Changing an antibody against a Chryseobacterium SMI1/KNR4 family protein

The starting design was an antibody Fv whose heavy chain (HC) and light chain (LC) met neighbouring patches of an SMI1/KNR4 family protein from Chryseobacterium, possibly a single domain of it. All structures here were predicted, and the binding outcomes were computed from them rather than measured.

Target sequence: MAEEKIEQLINLLLEGYDVSNKEEIISNCSFCYTNPDQYIANNEAEWVIEGDEDGAFEFSVTNELFNFLIRGDKIDEVHELIDESLNNALGDFPAGIKYAPDYFVWLQPKLNQEEPPLEIVELADSYSDELQLIIIEKHNLESISKLCQELRVHFRRTTPFQDK

Starting design: VH: EVQLVESGGGLVQPGGSLRLSCAASGFTFSDYGMHWVRQAPGKGLEWVASIYPYDGDTYYADSVKGRFTISADTSKNTAYLQMNSLRAEDTAVYYCARDLDDKYSNDYTYFDYWGQGTLVTVSS VL: DIQMTQSPSSLSASVGDRVTITCRASQDKKIRVAWYQQKPGKAPKLLIYSKNFLQSGVPSRFSGSRSGTDFTLTISSLQPEDFATYYCQQHREGNPPTTFGQGTKVEIK

Folding the sequences together gives this model.
Amino acid sequence: MAEEKIEQLINLLLEGYDVSNKEEIISNCSFCYTNPDQYIANNEAEWVIEGDEDGAFEFSVTNELFNFLIRGDKIDEVHELIDESLNNALGDFPAGIKYAPDYFVWLQPKLNQEEPPLEIVELADSYSDELQLIIIEKHNLESISKLCQELRVHFRRTTPFQDK
Amino acid sequence: EVQLVESGGGLVQPGGSLRLSCAASGFTFSDYGMHWVRQAPGKGLEWVASIYPYDGDTYYADSVKGRFTISADTSKNTAYLQMNSLRAEDTAVYYCARDLDDKYSNDYTYFDYWGQGTLVTVSS
Amino acid sequence: DIQMTQSPSSLSASVGDRVTITCRASQDKKIRVAWYQQKPGKAPKLLIYSKNFLQSGVPSRFSGSRSGTDFTLTISSLQPEDFATYYCQQHREGNPPTTFGQGTKVEIK
Repeated sequence: MAEEKIEQLINLLLEGYDVSNKEEIISNCSFCYTNPDQYIANNEAEWVIEGDEDGAFEFSVTNELFNFLIRGDKIDEVHELIDESLNNALGDFPAGIKYAPDYFVWLQPKLNQEEPPLEIVELADSYSDELQLIIIEKHNLESISKLCQELRVHFRRTTPFQDK
Repeated sequence: EVQLVESGGGLVQPGGSLRLSCAASGFTFSDYGMHWVRQAPGKGLEWVASIYPYDGDTYYADSVKGRFTISADTSKNTAYLQMNSLRAEDTAVYYCARDLDDKYSNDYTYFDYWGQGTLVTVSS
Repeated sequence: DIQMTQSPSSLSASVGDRVTITCRASQDKKIRVAWYQQKPGKAPKLLIYSKNFLQSGVPSRFSGSRSGTDFTLTISSLQPEDFATYYCQQHREGNPPTTFGQGTKVEIK
């Protein structure tokens, strides 16, 4: 049951990415779910469970997806990483924006115009003050949100849901 | 613009009841958690109750469990706090506040918009 | 449950001063802390949330940091509009068991 949810989550998160090791990612996260202490020991990550005794699985999501996560503590540097992941489609950091919430309000409408539409979200815990983001296909938002809730992985939209 | 407007405060005797309302506008009400936070005169902030209209979950501080009931009417974009068996220590300004994050987030709770507050005085 | 002890309860400072307010958690657990500003007769205003993100419109002179169980709000150069009471708020994953610190009143002079 949990193994099927883990596979589904990883497949949805990485939909649209060129991934050569997806089965390994799924296997390692699934292994952590059933053998959290051994996963932590194998990764020399005892510090995770010292502060969060149930945090091993969420750490495994961070650890196994590291190459697909966008991390940083300065929003202009984060922008450069986002832009690189979008093949430089965004250009320079937007003038007059100083704070992360305003930046994501500027960014998300542009991601909505992609084909397929995209959403940028915070995923899991960085165990630091850094933003930890992933770009997902927007049509998967509800499914990913639900799976993260069931698997106890932090998941946060970067903008409020925008209704009229 | 996001707006929250509390009403229903007033003077009530110990053991009495009062119903507070929080009228919301400027956002999709059913997509956000709504919270009540109170402040006794000259004192700090105390979280009271929370409701998440999209899944129906409710939460209460230990000091009010069994006496207060939070509810929401999504057709009226309004949250309510039914306060029963009121005590002198319930005297406070009651604020409603919106959760910063919407229904798709399962992160920590922060209060980004607050109403003006409504005063409840429990005195004989 | 995790208790937040906020200090100092009050302080006096001049415009241009660097001001530091601390909230200490009773346990070294995975929590997040937000900071609120409240002026007399007004509702609280969110300043900092999550991992030191400033709410939109909050001046960059406000910053937050964490060292173990100590969470700190810093105002790098106090301005006349910053004289207010400041509250920390903790939240732990799972429930909205939110606990506020007792508050710190920042007074002129």

Numbering runs sequentially along each chain, and residues without an HC or LC label belong to the target. The HC's third loop, CDR-H3, lay along H154 to R157 and reached the helix bearing L141, E142 and S145. The LC faced acidic residues, including D52, E58 and D125, and a largely nonpolar patch around Y99 and L131. Each round altered the best design so far, called the parent.

The first round introduced LC N52H + L54G, and predicted binding became looser. The histidine gained contact with D73 and L131 and hydrogen bonds to the target backbone, but glycine gave up the leucine's contact with Y99. That nonpolar loss may have outweighed the gains, and the starting design remained the parent.

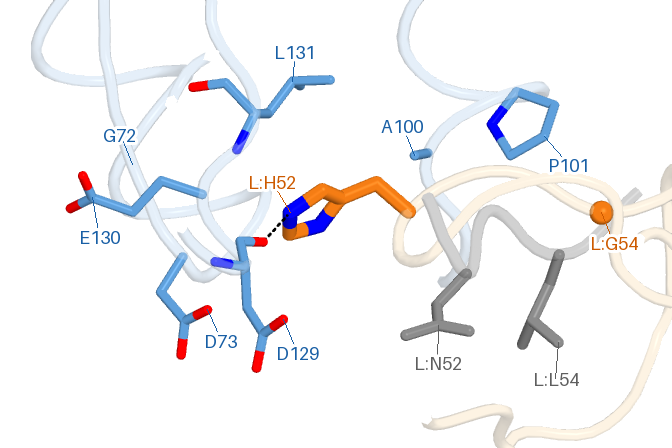
LC N52H + L54G near target D73, P101, D129 and L131, with the old binder overlaid on the new pose, old side chains in gray, new ones in orange and target residues in blue. Throughout, dashed lines are the polar contacts of just the one model drawn; some don't hold up in repeat predictions, and the text doesn't count them.

The LC Y49R variant's predicted affinity stayed about level with the parent's. This framework tyrosine had rested against P101. Arginine instead formed a salt bridge with E122 but also pressed against the like-charged R156, so attraction and repulsion may have cancelled. The change was not kept.

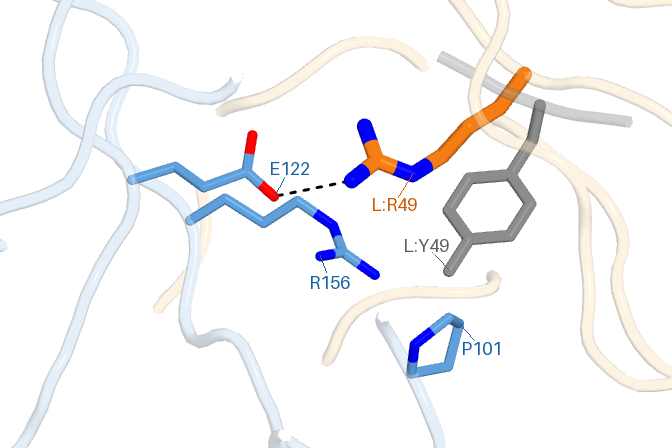
LC Y49R with target P101, E122 and R156.

Once HC N106D + Y108N + LC L54F were introduced, the modelled interaction weakened. Aspartate kept the hydrogen bonds to F155 and added one to H154, but lost the bond to the V153 backbone, which an unprotonated carboxylate cannot donate. HC N108 lost the tyrosine's contact with H154, and LC F54 only grazed Y99. Any of these could have mattered, and all were dropped.

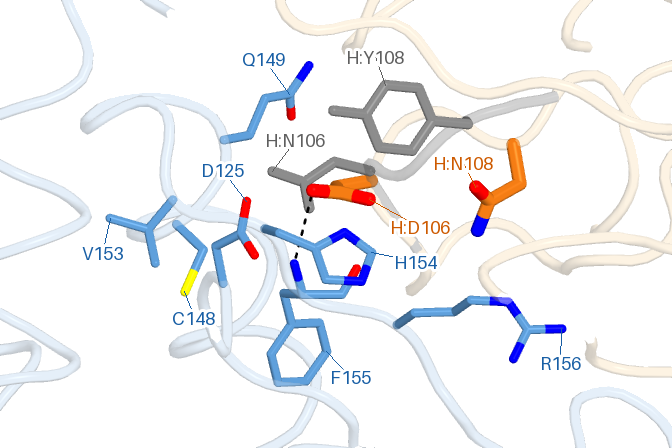
HC N106D + Y108N + LC L54F, viewed around target V153, H154, F155 and R156.

The model estimated that HC Y32M left binding essentially unchanged. The CDR-H1 tyrosine had hydrogen-bonded to the F161 backbone, whereas methionine made no lasting contact. That bond therefore seemed dispensable, though the parent kept its tyrosine.

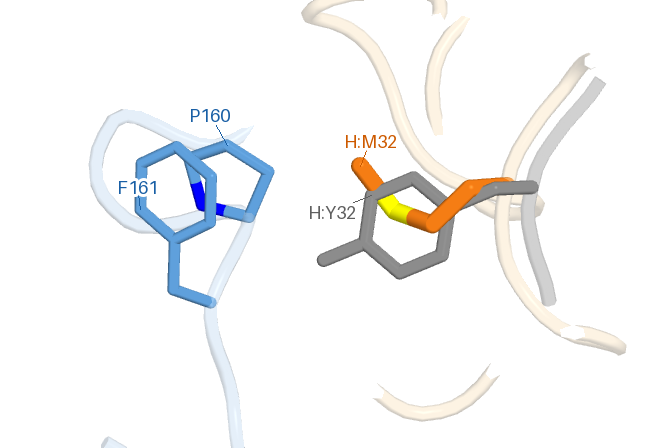
HC Y32M beside target P160 and F161.

Given HC L100F + LC Y49V + N52Y, the antibody was predicted to bind worse. The new aromatic rings leaned against R156 and D129, respectively, but the short valine no longer reached P101, and HC D107 lost contact with R156. Fuller contact at the enlarged positions did not rescue the set, which was discarded.

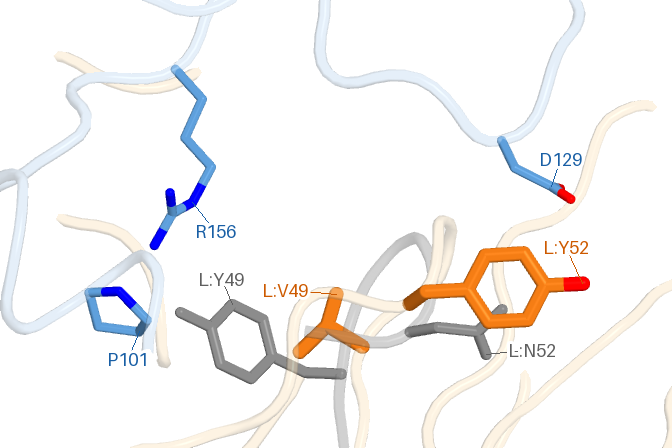
LC Y49V + N52Y with target P101, D129 and R156.

With HC Y104T + LC Y49T engineered in, the target was expected to find the antibody a looser partner. HC T104 retained the backbone hydrogen bond to S145 and contact with R157, but no longer covered L141 and E142. LC T49 lost P101. Threonine was probably too small in one or both places, and neither change was kept.

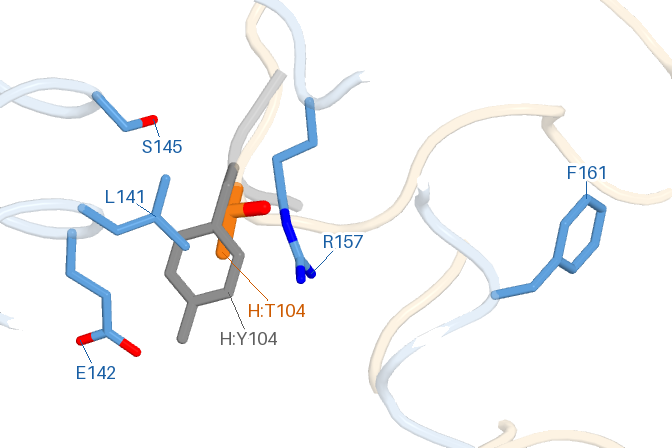
HC Y104T against target L141, E142, S145 and R157.

Introducing HC D55N + D99S + Y104F gave tighter predicted binding. Phenylalanine preserved the tyrosine's contacts with L141, E142, S145 and R157, suggesting that the hydroxyl was unnecessary. HC N55 merely brushed Q149, and HC position 99 had no lasting contact before or after. Removing negative charge against an acid-rich target may have helped, but no change could be credited alone. This variant became the parent.

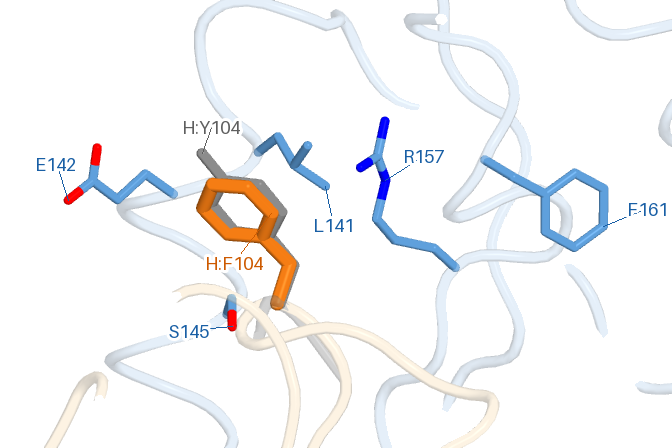
HC Y104F against target L141, E142, S145 and R157.

The HC Y32N variant's predicted affinity sank far below the new parent's. The tyrosine had now been hydrogen-bonding to the P160 backbone, and with asparagine the complex could not be modelled reliably. Since methionine had been tolerated in the earlier parent, this position might need nonpolar bulk more than a hydrogen bond. The tyrosine stayed.

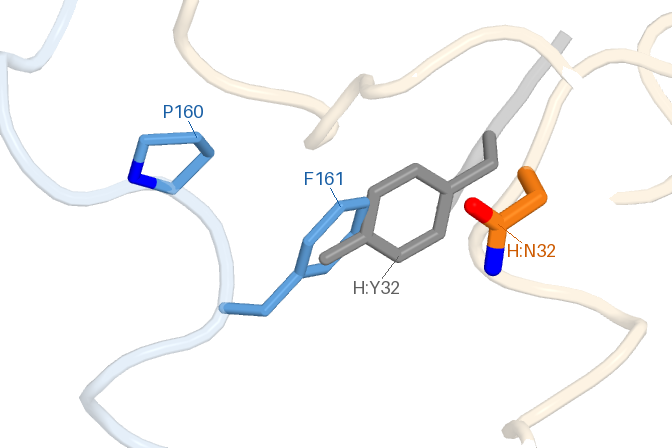
HC Y32N with target P160 and F161.

Once HC F104Y + N106P + D107Y were introduced, the modelled interaction weakened sharply. HC Y104 made the same contacts as phenylalanine, but HC P106 traded the bonds to V153 and F155 for contact with Q149, HC Y107 lost H154, and the pose shifted. Proline has no backbone NH to donate, making disrupted pairing with the target strand a plausible cause. The set was dropped.

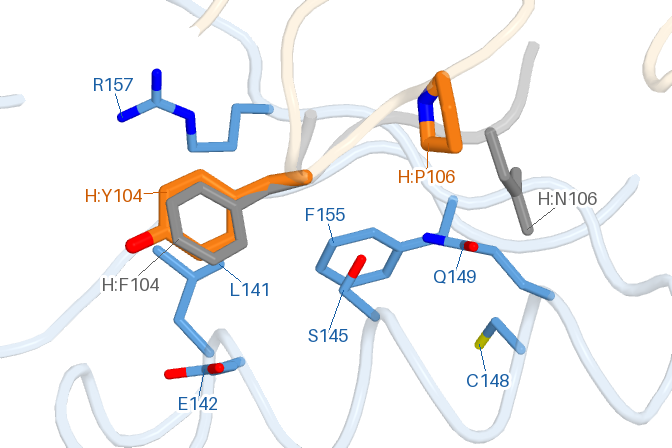
HC F104Y + N106P near target L141, S145, Q149, F155 and R157.

The model estimated that HC Y32F + D102Y diminished binding. HC F32 exchanged the P160 hydrogen bond for contact with F161. HC Y102 gave up the aspartate's salt bridge to R157, and neighbouring HC D101 lost its bridge to R156. Leaving these arginines unpaired seemed the likelier cost, and the parent was retained.

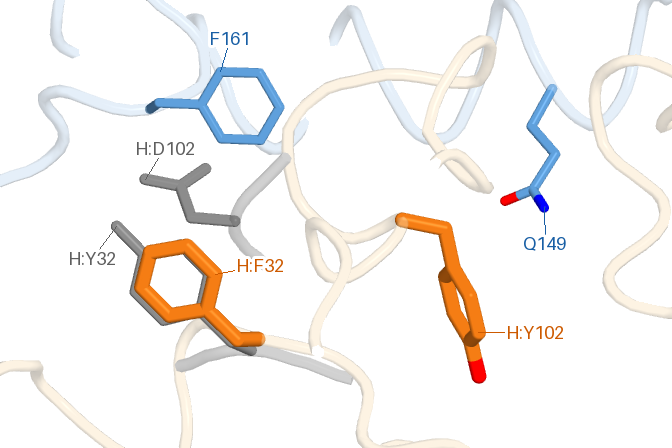
HC Y32F + D102Y near target Q149 and F161, with the old binder overlaid on the new pose.

Given LC G94F, the antibody was predicted to bind better. This CDR-L3 glycine had made no lasting contact, while phenylalanine lay against R152, V153 and H154. The ring probably buried an unused surface, as flat aromatic groups sit well against arginine and histidine. This single change was carried into the next parent.

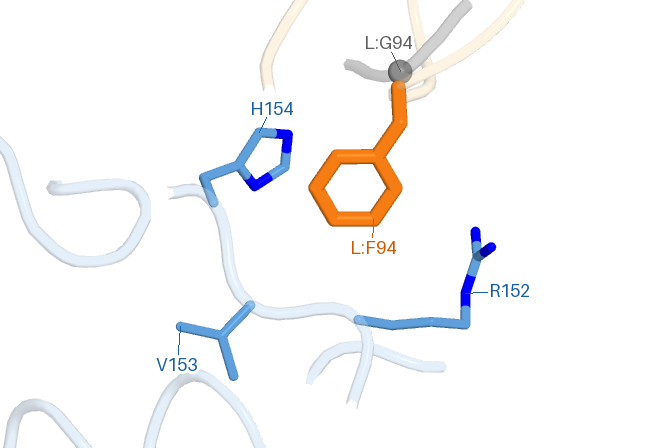
LC G94F with target R152, V153 and H154.

With HC R98Y + D101N + LC E93K engineered in, the antibody was expected to be a looser partner. HC Y98 gained contact with F161, and LC K93 swapped the glutamate's salt bridge with R152 for one with E58. Neutral HC N101, however, lost R156 altogether. That missing charge pair was a plausible cause, though not isolated, and the set was discarded.

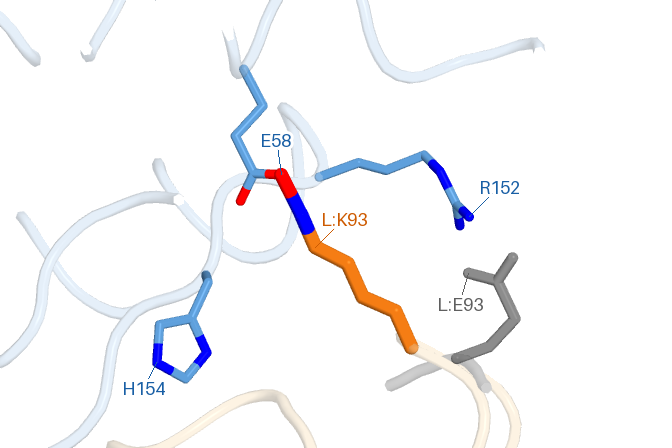
LC E93K among target E58, R152 and H154.

Introducing HC D31Y gave much looser predicted binding. Neither residue made lasting contact with the target, so local contacts did not explain the result. Elsewhere, HC D101 lost R156 and LC K30 lost its backbone bond to G51, suggesting an indirect disturbance. The aspartate stayed.

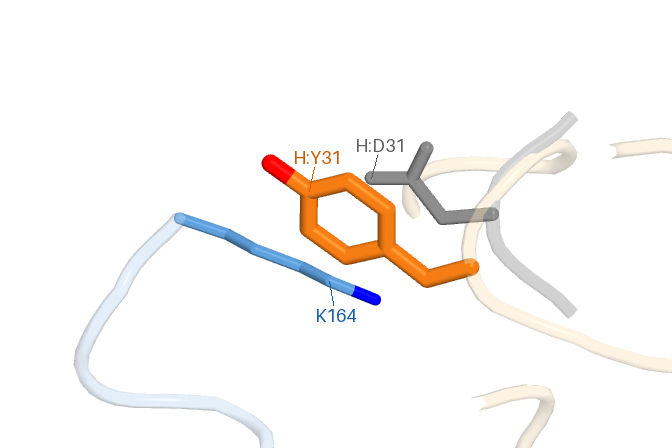
HC D31Y near target K164, with the old binder overlaid on the new pose.

The predicted affinity of the HC D101G + LC Y49K variant fell far below the parent's, and no dependable pose emerged. Glycine removed the carboxylate paired with R156, while lysine put a positive charge where tyrosine had skimmed P101 and R156. Arginine had been tolerated at LC position 49 earlier, so suspicion fell more on the glycine or the combination. Neither was kept.

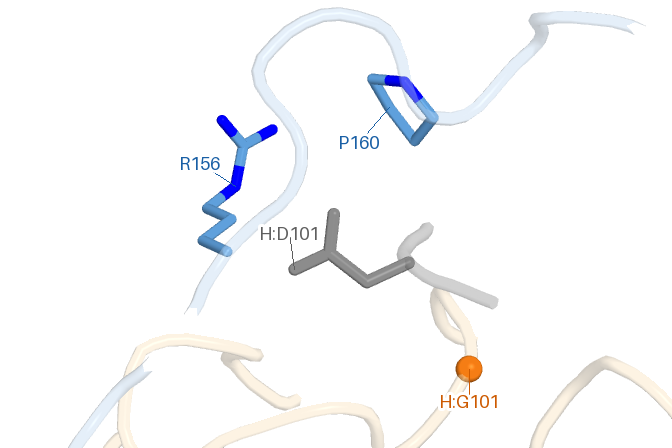
HC D101G near target R156 and P160, with the variant overlaid on the earlier design's pose.

Once LC I31V + E93S were introduced, the modelled interaction strengthened. The glutamate had paired with R152 but sat near the like-charged D52, whereas serine hydrogen-bonded to H154. LC position 31 remained out of contact, while nearby LC K29 gained contacts with W47 and D52. Relieved repulsion or a resettled CDR-L1 might have been responsible, and both changes entered the parent.

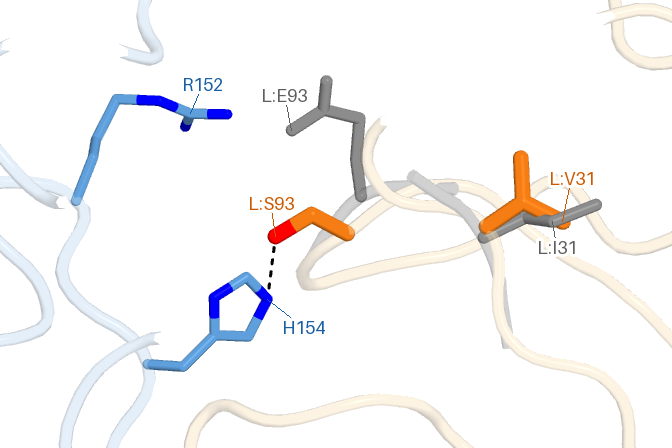
LC I31V + E93S near target R152 and H154.

The model estimated that HC L100T + LC F53L greatly diminished binding. HC position 100 touched the target only lightly with either residue. LC F53, in contrast, had nestled against A100, P101 and L131, and leucine lost L131 and only skimmed the others. An underfilled nonpolar patch was a likely explanation, although the threonine could have contributed. Both were dropped.

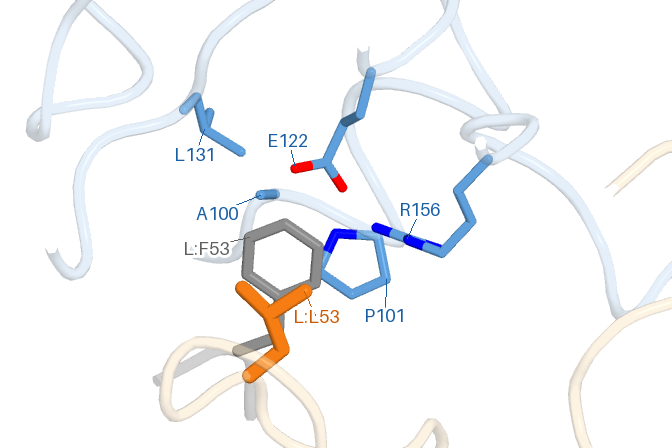
LC F53L with target A100, P101 and L131.

The best design overall thus carried HC D55N + D99S + Y104F and LC I31V + E93S + G94F. It was predicted to bind far better than the start, with a confidently modelled interface.

Final design: VH: EVQLVESGGGLVQPGGSLRLSCAASGFTFSDYGMHWVRQAPGKGLEWVASIYPYNGDTYYADSVKGRFTISADTSKNTAYLQMNSLRAEDTAVYYCARSLDDKFSNDYTYFDYWGQGTLVTVSS VL: DIQMTQSPSSLSASVGDRVTITCRASQDKKVRVAWYQQKPGKAPKLLIYSKNFLQSGVPSRFSGSRSGTDFTLTISSLQPEDFATYYCQQHRSFNPPTTFGQGTKVEIK

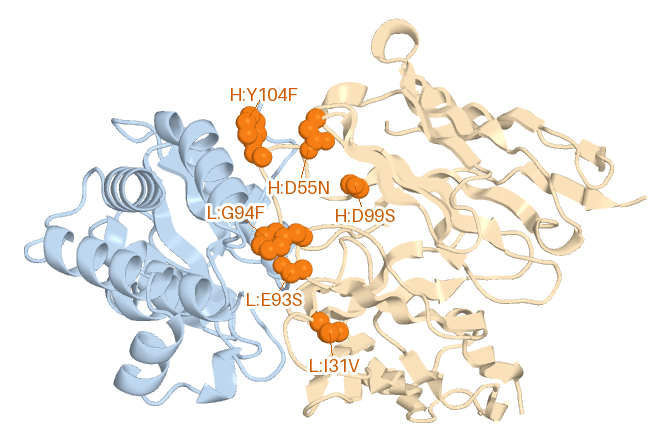
The final complex, with the target in pale blue, the antibody in pale orange and side chains that differ from the start as orange spheres.

Taken together, the predictions favored a binder anchored along R152 to R157. That meant acidic side chains at HC D101 and D102 for the target's R156 and R157, and an asparagine at HC N106 bonding to the strand backbone. They favored aromatic rings at HC F104 against the helix, LC F94 over R152 to H154, and LC F53 on the nonpolar patch, with LC L54 beside Y99. The best design also kept LC K30 and K51 facing acidic loops and a small, neutral LC S93 next to H154.

The predictions disfavored variants that shrank the rings at HC 104 or LC 53, removed the acids paired with the arginines, or put proline at HC 106, although these changes were only tried in combination. HC D31Y and Y32N were each strongly disfavored alone, so even positions at the edge of the interface called for care.